# Nanobody variants against a DUF3343 domain-containing protein from Oceanirhabdus

Target sequence: MINEVEYIVILASNNYASLLYKKLLGRKCKITFISAPRSIARSCKKAIKFYKRDLNIVKQEIKNNKLKSKGIYKIEIKNKKINYVLVG

Starting nanobody, numbered sequentially along the chain: EVQLVESGGGLVQAGGSLRLFCAASGFTLSGAIVAWLRQAPGKRREWVALIFSDGSIDYADSVKDRFTISRDNAKNTVSLQMNSLKPEDTAIYFCARDFGGGRILWGQGTQVTVSS

Structure prediction before any mutation:
């Protein structure tokens, strides 16, 4: 059962995002390769959406592959609006 | 019923070639992110080749210039041509298709064994 709490990670480049995606596929994480929300990144940025259960794996792969993160955001729904909360 | 089925694995001598196929039923591979990964004995599953939805292709450094990923939309398949095979290519090869929303469908895998 997947925890419904969702996160987005934004990397310094789209190449970093693509590499992280490929590494997380190897870890069998439940991930989605998306365009980053405009509220937290400039247009044309790619990001990876994932669930809380994979948060530590995502951090581990960023560290192990020396990827430069621009931020990890928790997705919250407050008053039927989506908020992105920087958590790392 | 949706599934991915890998085929084309087998035993081959070093320097030889194999062609793996990934066939989809219940959905299309057209425009999808589709990947080949492999898992060698005692090792973590690792990506090998990937076609993105825009058609761009990436290969792992260890297989670059030896492996070719191709998509055949008419046959609803993705294939992996593997040339100049080495013993370290021995692994179970898996096909994966990204449906979005955290849903990634995996095939059962096909064994490739490269003897020296």
């Amino acid at each position: 059962m997947i925890n419904e709490v969702e996160y987005i990670v934004i990397l310094a480049s789209n190449n970093y995002a693509s590499l992280l995606y490929k590494k997380l596929l190897g870890r069998k994480c439940k991930i989605t390769f998306i365009s980053a929300p405009r509220s937290i990144a400039r247009s044309c940025k790619k990001a990876i959406k994932f669930y809380k259960r994979d948060l530590n794996i995502v951090k581990q792969e960023i560290k192990n592959n020396k990827l430069k993160s621009k931020g990890i955001y928790k997705i919250e729904i407050k008053n039927k609006k989506i908020n992105y909360v920087l958590v790392g | 019923e949706v599934q991915l089925v890998e085929s084309g694995g087998g035993l081959v001598q070093a320097g030889g070639s194999l062609r793996l196929f990934c066939a989809a039923s219940g959905f299309t591979l057209s425009g999808a992110i589709v990947a080949w990964l492999r898992q060698a004995p005692g090792k973590r599953r690792e990506w090998v080749a990937l076609i993105f939805s825009d058609g761009s292709i990436d290969y792992a450094d260890s297989v670059k210039d030896r492996f070719t990923i191709s998509r055949d939309n008419a046959k609803n398949t993705v294939s992996l041509q593997m040339n100049s095979l080495k013993p370290e290519d021995t692994a179970i090869y898996f096909c994966a298709r990204d449906f979005g929303g955290g849903r990634i469908l995996w095939g059962q895998g096909t064994q490739v064994t490269v003897s020296s």

All structures and binding effects here are computed rather than measured, and may be mistaken.

## 1. Positions 101 and 102

Does binding rise after swapping glycine 101 to tyrosine and glycine 102 to glutamate in the binder's CDR3 loop?

Prediction: Yes, it rises. Both glycines make backbone hydrogen bonds to target Thr32, which their replacements only graze. However, binder Asp98 gains packing against target Tyr21 and a hydrogen bond to target Phe33's backbone. These gains may outweigh both the lost bonds and binder Arg103's approach to the like-charged target Lys30. Neither swap earns separate credit, and both enter the running best.

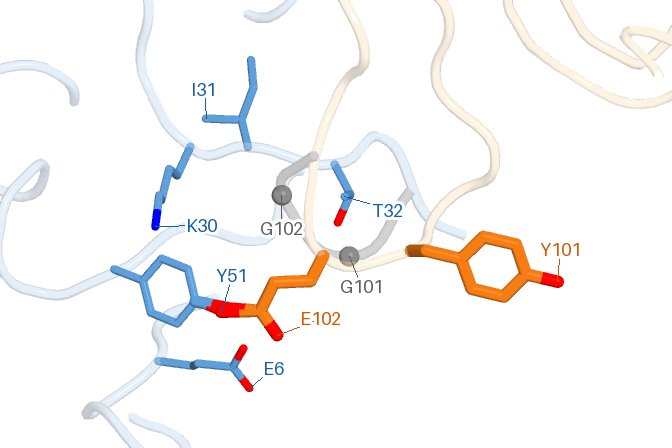
Glycine 101 to tyrosine and glycine 102 to glutamate, old side chains gray and new orange, with target Lys30, Thr32 and Tyr51 in blue. Dashes in these pictures mark polar contacts in a single prediction; the text goes by what most predictions agree on, which may be fewer bonds.

## 2. Position 102

Is there any binding benefit from swapping glutamate 102 to arginine?

Prediction: None, it is a liability. Glu102 only brushes target Thr32, and the variant cannot be placed reliably, so contacts explain little. A positive charge may be unwelcome near the target's lysines.

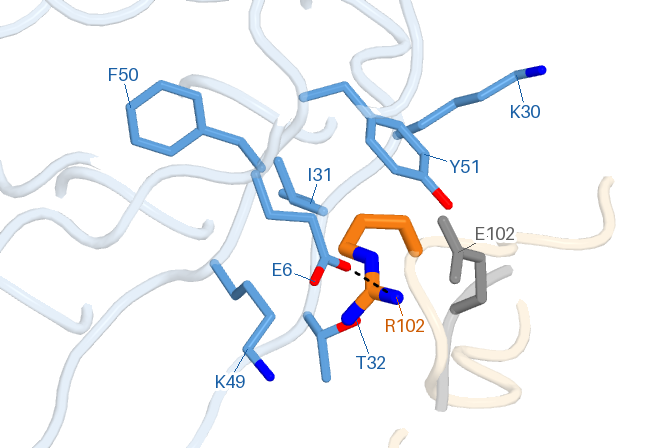
Glutamate 102 to arginine, with target Lys30, Thr32 and Lys49.

## 3. Positions 100 and 104

Is swapping glycine 100 to tyrosine and isoleucine 104 to valine helpful, harmful or neutral?

Prediction: Very harmful. In CDR3, Gly100 skims target residues 32 to 34, while Ile104 rests against target Ile31 in the running best. The variant's placement is uncertain. Tyrosine may crowd the loop, or the shorter valine may lose packing.

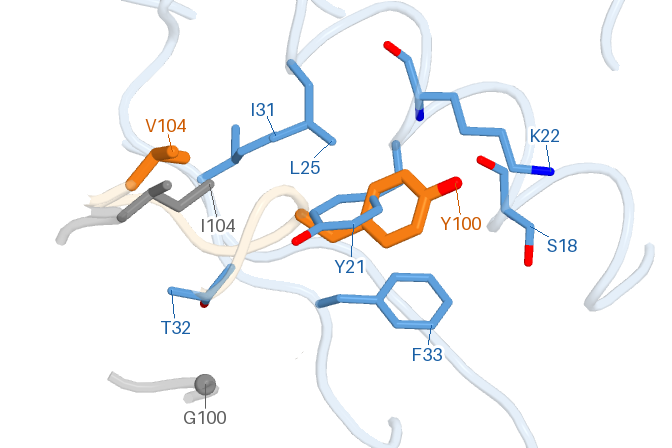
Glycine 100 to tyrosine and isoleucine 104 to valine, overlaid on the earlier pose, with target Leu25, Ile31 and Phe33.

## 4. Position 52

Does swapping phenylalanine 52 to isoleucine make a better binder?

Prediction: No, a much worse one. This CDR2 ring lies against target Phe33, and without it no dependable complex emerges. The smaller, branched isoleucine probably cannot replace a broad aromatic contact.

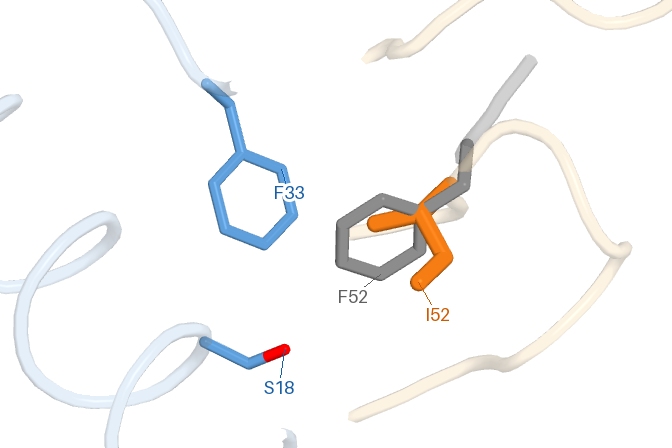
Phenylalanine 52 to isoleucine, with target Ser18 and Phe33.

## 5. Position 98

In which direction does swapping aspartate 98 to tyrosine shift affinity?

Prediction: Sharply downward. Asp98, in CDR3, hydrogen-bonds to the target's Tyr21 and Phe33 backbone and sits against its Tyr21 and Thr32. The variant has no clear binding position, plausibly because a bulky ring cannot reproduce the compact carboxylate's bonds.

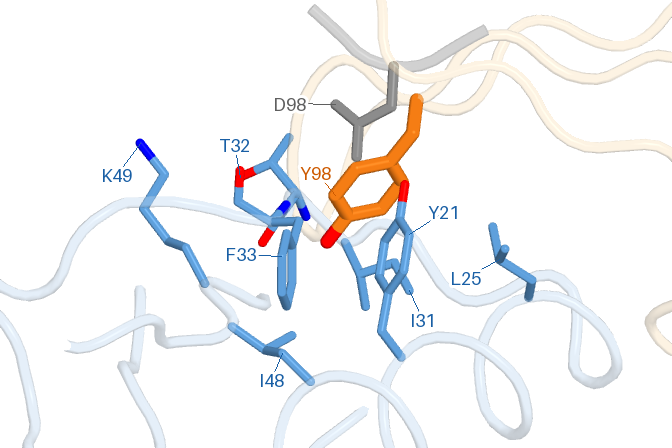
Aspartate 98 to tyrosine, overlaid on the earlier pose, with target Tyr21, Thr32 and Phe33.

## 6. Positions 50 and 100

What is the binding outcome of swapping leucine 50 to aspartate and glycine 100 to arginine?

Prediction: Severely impaired binding. Leu50, in CDR2, leans on target Tyr21, where burying a charge is probably costly. Arginine also adds bulk where Gly100 passes the target's strand. With the new contacts uncertain, either swap could be responsible.

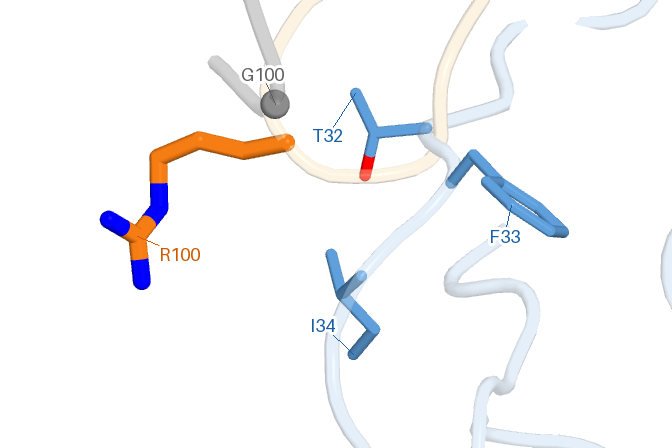
Glycine 100 to arginine, with target Thr32, Phe33 and Ile34.

## 7. Positions 33 and 103

Does binding rise after swapping isoleucine 33 to tryptophan and arginine 103 to glutamate in the binder?

Prediction: No, it falls steeply. Ile33, in CDR1, nestles against target Tyr21 and Phe33, where tryptophan may be too large. Glutamate might suit the charge of target Lys30, which Arg103 touches, but the pair yields no trustworthy structure to show this.

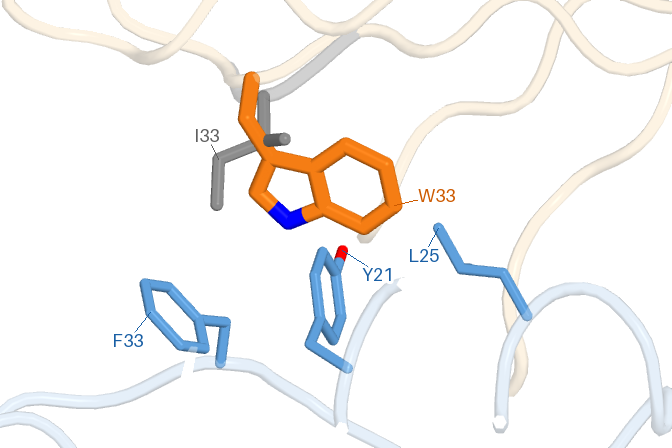
Isoleucine 33 to tryptophan, overlaid on the earlier pose, with target Tyr21, Leu25 and Phe33.

## 8. Positions 98 and 101

Does binding benefit from swapping aspartate 98 to glutamate and tyrosine 101 to aspartate?

Prediction: No, it suffers. One swap lengthens the acid that bonds to target Tyr21 and Phe33, and the other replaces a ring grazing target Thr32 with a charge. The resulting geometry is uncertain, leaving the cause open.

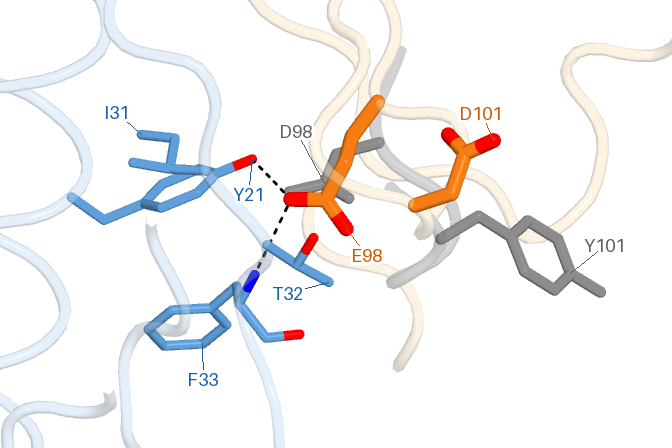
Aspartate 98 to glutamate and tyrosine 101 to aspartate, with target Tyr21, Thr32 and Phe33.

## 9. Positions 98 and 103

Does swapping aspartate 98 to glutamate and arginine 103 to tyrosine help, hurt or do neither?

Prediction: It hurts badly. Tyrosine removes a like charge beside target Lys30, yet the variant finds no convincing fit. Arg103's packing against that lysine may matter, or the longer acid may disturb the loop.

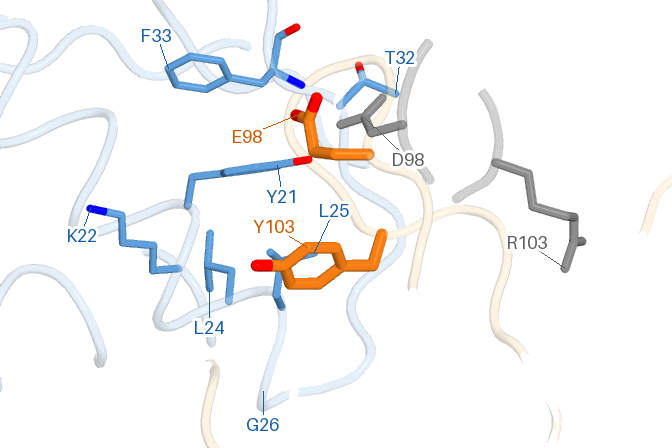
Aspartate 98 to glutamate and arginine 103 to tyrosine, overlaid on the earlier pose, with target Tyr21, Leu25 and Phe33.

## 10. Position 104

Does swapping isoleucine 104 to phenylalanine improve the binder?

Prediction: No, it worsens it. Ile104 makes a nonpolar contact with target Ile31, while the ring's contacts are unresolved. Both side chains are hydrophobic, which suggests that shape matters here.

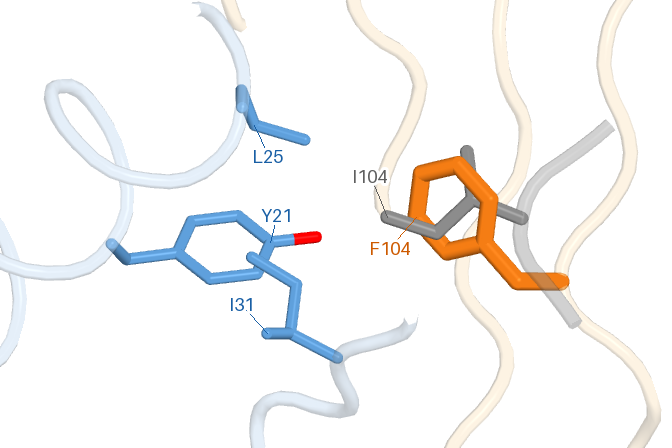
Isoleucine 104 to phenylalanine, with target Tyr21, Leu25 and Ile31.

## 11. Positions 33 and 102

Which way does affinity move on swapping the binder's isoleucine 33 to tryptophan and glutamate 102 to aspartate?

Prediction: Far downward. No reliable arrangement emerges. Glu102 has only a glancing contact with target Thr32, so suspicion falls on tryptophan crowding target Tyr21 and Phe33. Both variants carrying Trp33 fare very poorly, though neither isolates it.

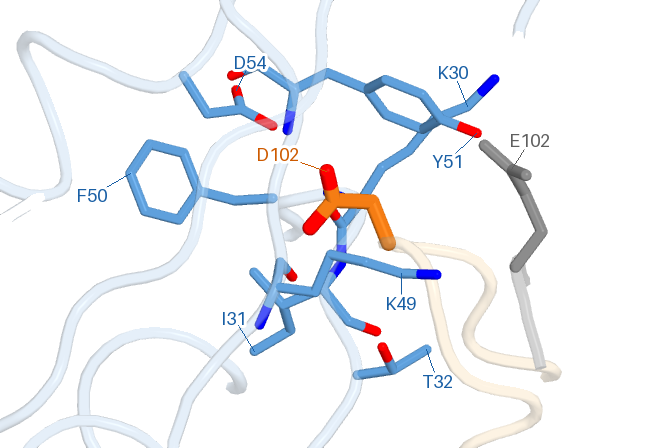
Glutamate 102 to aspartate, overlaid on the earlier pose, with target Lys30, Thr32 and Lys49.

## 12. Position 104

How does binding respond to swapping isoleucine 104 to tyrosine?

Prediction: It is greatly impaired. Packing against target Ile31 gives way to an ill-defined complex. As with phenylalanine, the ring may fit poorly, and burying a hydroxyl could add a further cost.

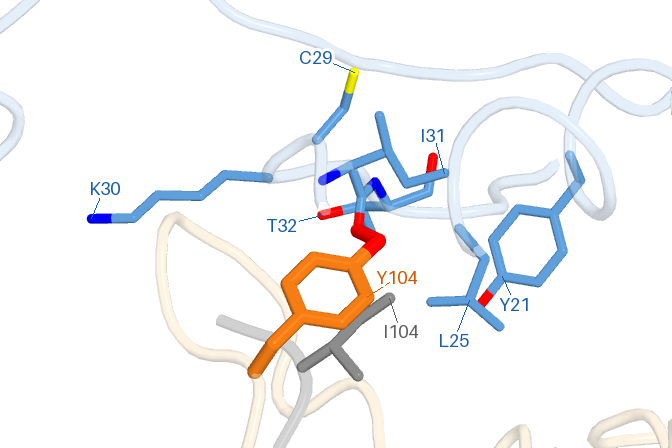
Isoleucine 104 to tyrosine, with target Tyr21, Leu25 and Ile31.

## 13. Position 52

Does binding rise after swapping phenylalanine 52 to tryptophan?

Prediction: Yes, it rises. Trp52 keeps the contact with target Phe33 and also reaches Ser18, Tyr21 and Lys22 on the target's helix. Given the isoleucine result, a broad aromatic surface seems to suit this site.

Binder Tyr101 also gains a backbone hydrogen bond to target Thr32, and binder Glu102 settles against target Lys30 and Ile31. Binder Asp58 and Asp98 lose packing with target Lys22 and Tyr21 respectively, while binder Arg103's charge no longer sits close to target Lys30. This variant becomes the running best.

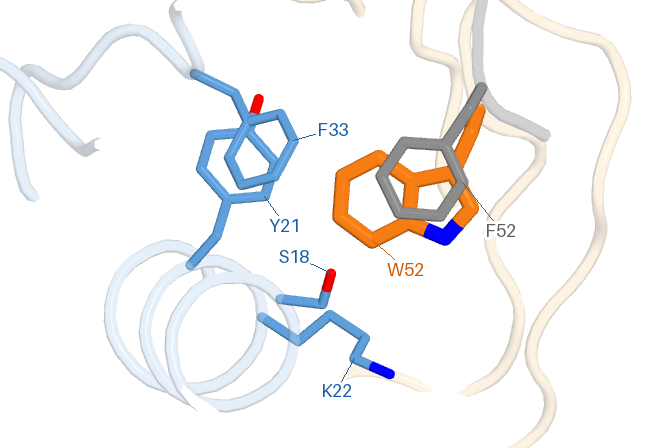
Phenylalanine 52 to tryptophan, with target Ser18, Tyr21, Lys22 and Phe33.

## 14. Position 98

Is there any binding benefit from swapping aspartate 98 to glutamate alone?

Prediction: None, it is a setback. Glu98 keeps the hydrogen bonds to target Tyr21 and Phe33, but its extra length appears to shift the loop. Binder Tyr101 loses its bond to target Thr32, and binder Glu102 trades packing against target Lys30 and Ile31 for a hydrogen bond to target Tyr51.

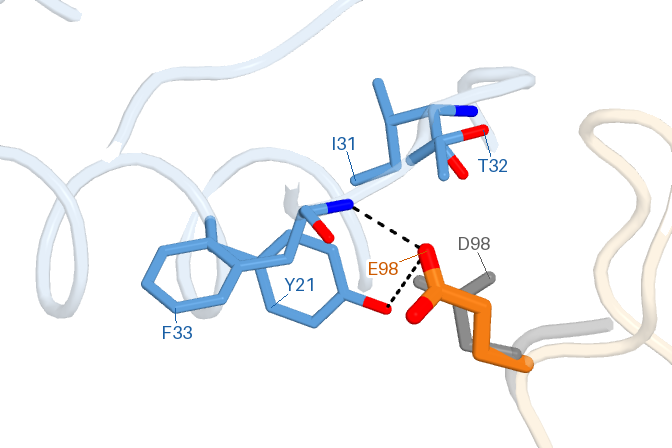
Aspartate 98 to glutamate, with target Tyr21, Thr32 and Phe33.

## 15. Positions 50 and 101

Is swapping leucine 50 to phenylalanine and tyrosine 101 to phenylalanine helpful, harmful or neutral?

Prediction: Very harmful. Leu50 touches target Tyr21 and Lys22, and Tyr101 makes a backbone bond to target Thr32. That bond should not need a hydroxyl, so crowding at 50 seems the likelier cause, but the variant's structure is too uncertain to tell.

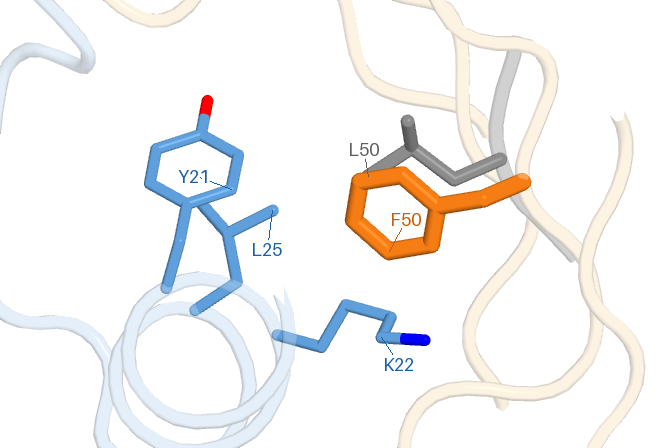
Leucine 50 to phenylalanine, with target Tyr21, Lys22 and Leu25.

## 16. Positions 50 and 98

Does swapping leucine 50 to glutamate and aspartate 98 to glutamate make a better binder?

Prediction: No, a far worse one. An acid at 50 could in principle pair with target Lys22, but no credible complex appears. The drop exceeds that from Glu98 alone, suggesting that leucine's nonpolar contact with target Tyr21 and Lys22 matters.

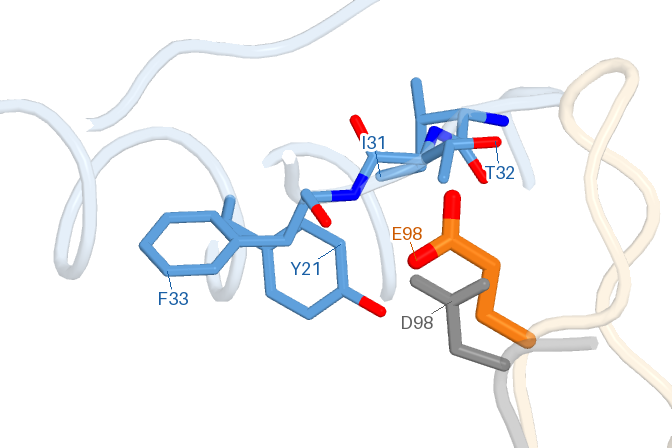
Aspartate 98 to glutamate, overlaid on the earlier pose, with target Tyr21, Thr32 and Phe33.

## 17. Positions 98 and 102

In which direction does swapping aspartate 98 to glutamate and glutamate 102 to glycine shift affinity?

Prediction: Upward. Glu98 preserves aspartate's contacts. Gly102 keeps a backbone bond to target Thr32 but gives up glutamate's packing, its side-chain bond to Thr32 and its salt bridge with target Lys49. In exchange, a like charge near target Glu6 disappears, and binder Tyr101 gains a backbone hydrogen bond to target Tyr51.

Since Glu98 alone is unfavorable, glycine makes the difference in this setting, perhaps by letting the loop accommodate the longer acid. Both swaps are kept.

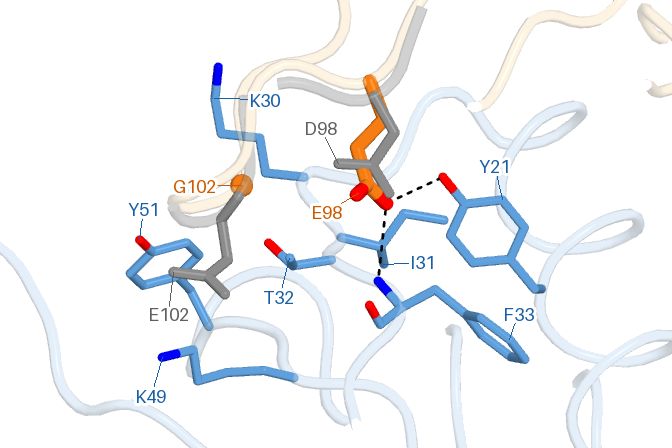
Aspartate 98 to glutamate and glutamate 102 to glycine, with target Tyr21, Thr32, Lys49 and Tyr51.

## What the target wants from a binder

The overall best is variant 17: EVQLVESGGGLVQAGGSLRLFCAASGFTLSGAIVAWLRQAPGKRREWVALIWSDGSIDYADSVKDRFTISRDNAKNTVSLQMNSLKPEDTAIYFCAREFGYGRILWGQGTQVTVSS

It carries Trp52, Glu98 and Tyr101, with position 102 back to glycine, and is predicted to bind far better than the start, through a confidently modelled interface.

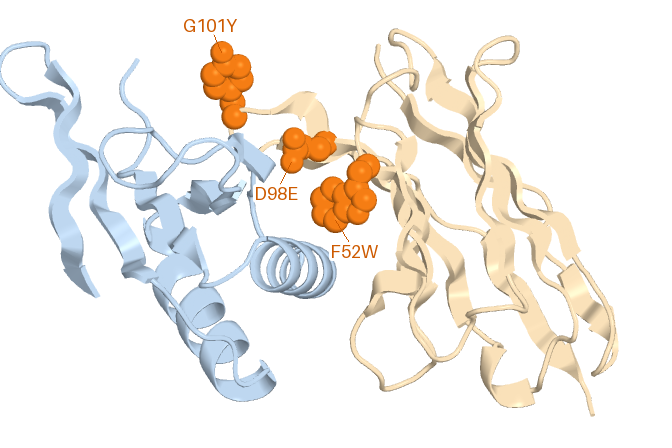
The final complex, target pale blue and binder pale orange, with side chains that differ from the start as orange spheres.

The predictions favor nonpolar cover for target Tyr21 and Phe33: a large aromatic at binder position 52, supported by aliphatic Ile33 and Leu50. They also favor isoleucine at 104, which ends up against target Leu25.

Along the target's strand, they favor an acid at binder position 98 bonding to target Tyr21 and the Phe33 backbone, with backbone bonds from binder 101 and 102 to target Thr32. Glutamate at 98 comes out ahead only alongside Gly102. Binder Asp58 and Arg44 form modelled salt bridges with target Lys22 and Glu61, though no variant tests them.

The predictions argue against isoleucine at binder position 52, tyrosine at 98, arginine at 102, and phenylalanine or tyrosine at 104. Tryptophan at 33, acids or phenylalanine at 50, bulk at 100 and replacing Arg103 also look best avoided, although that evidence comes only from paired swaps.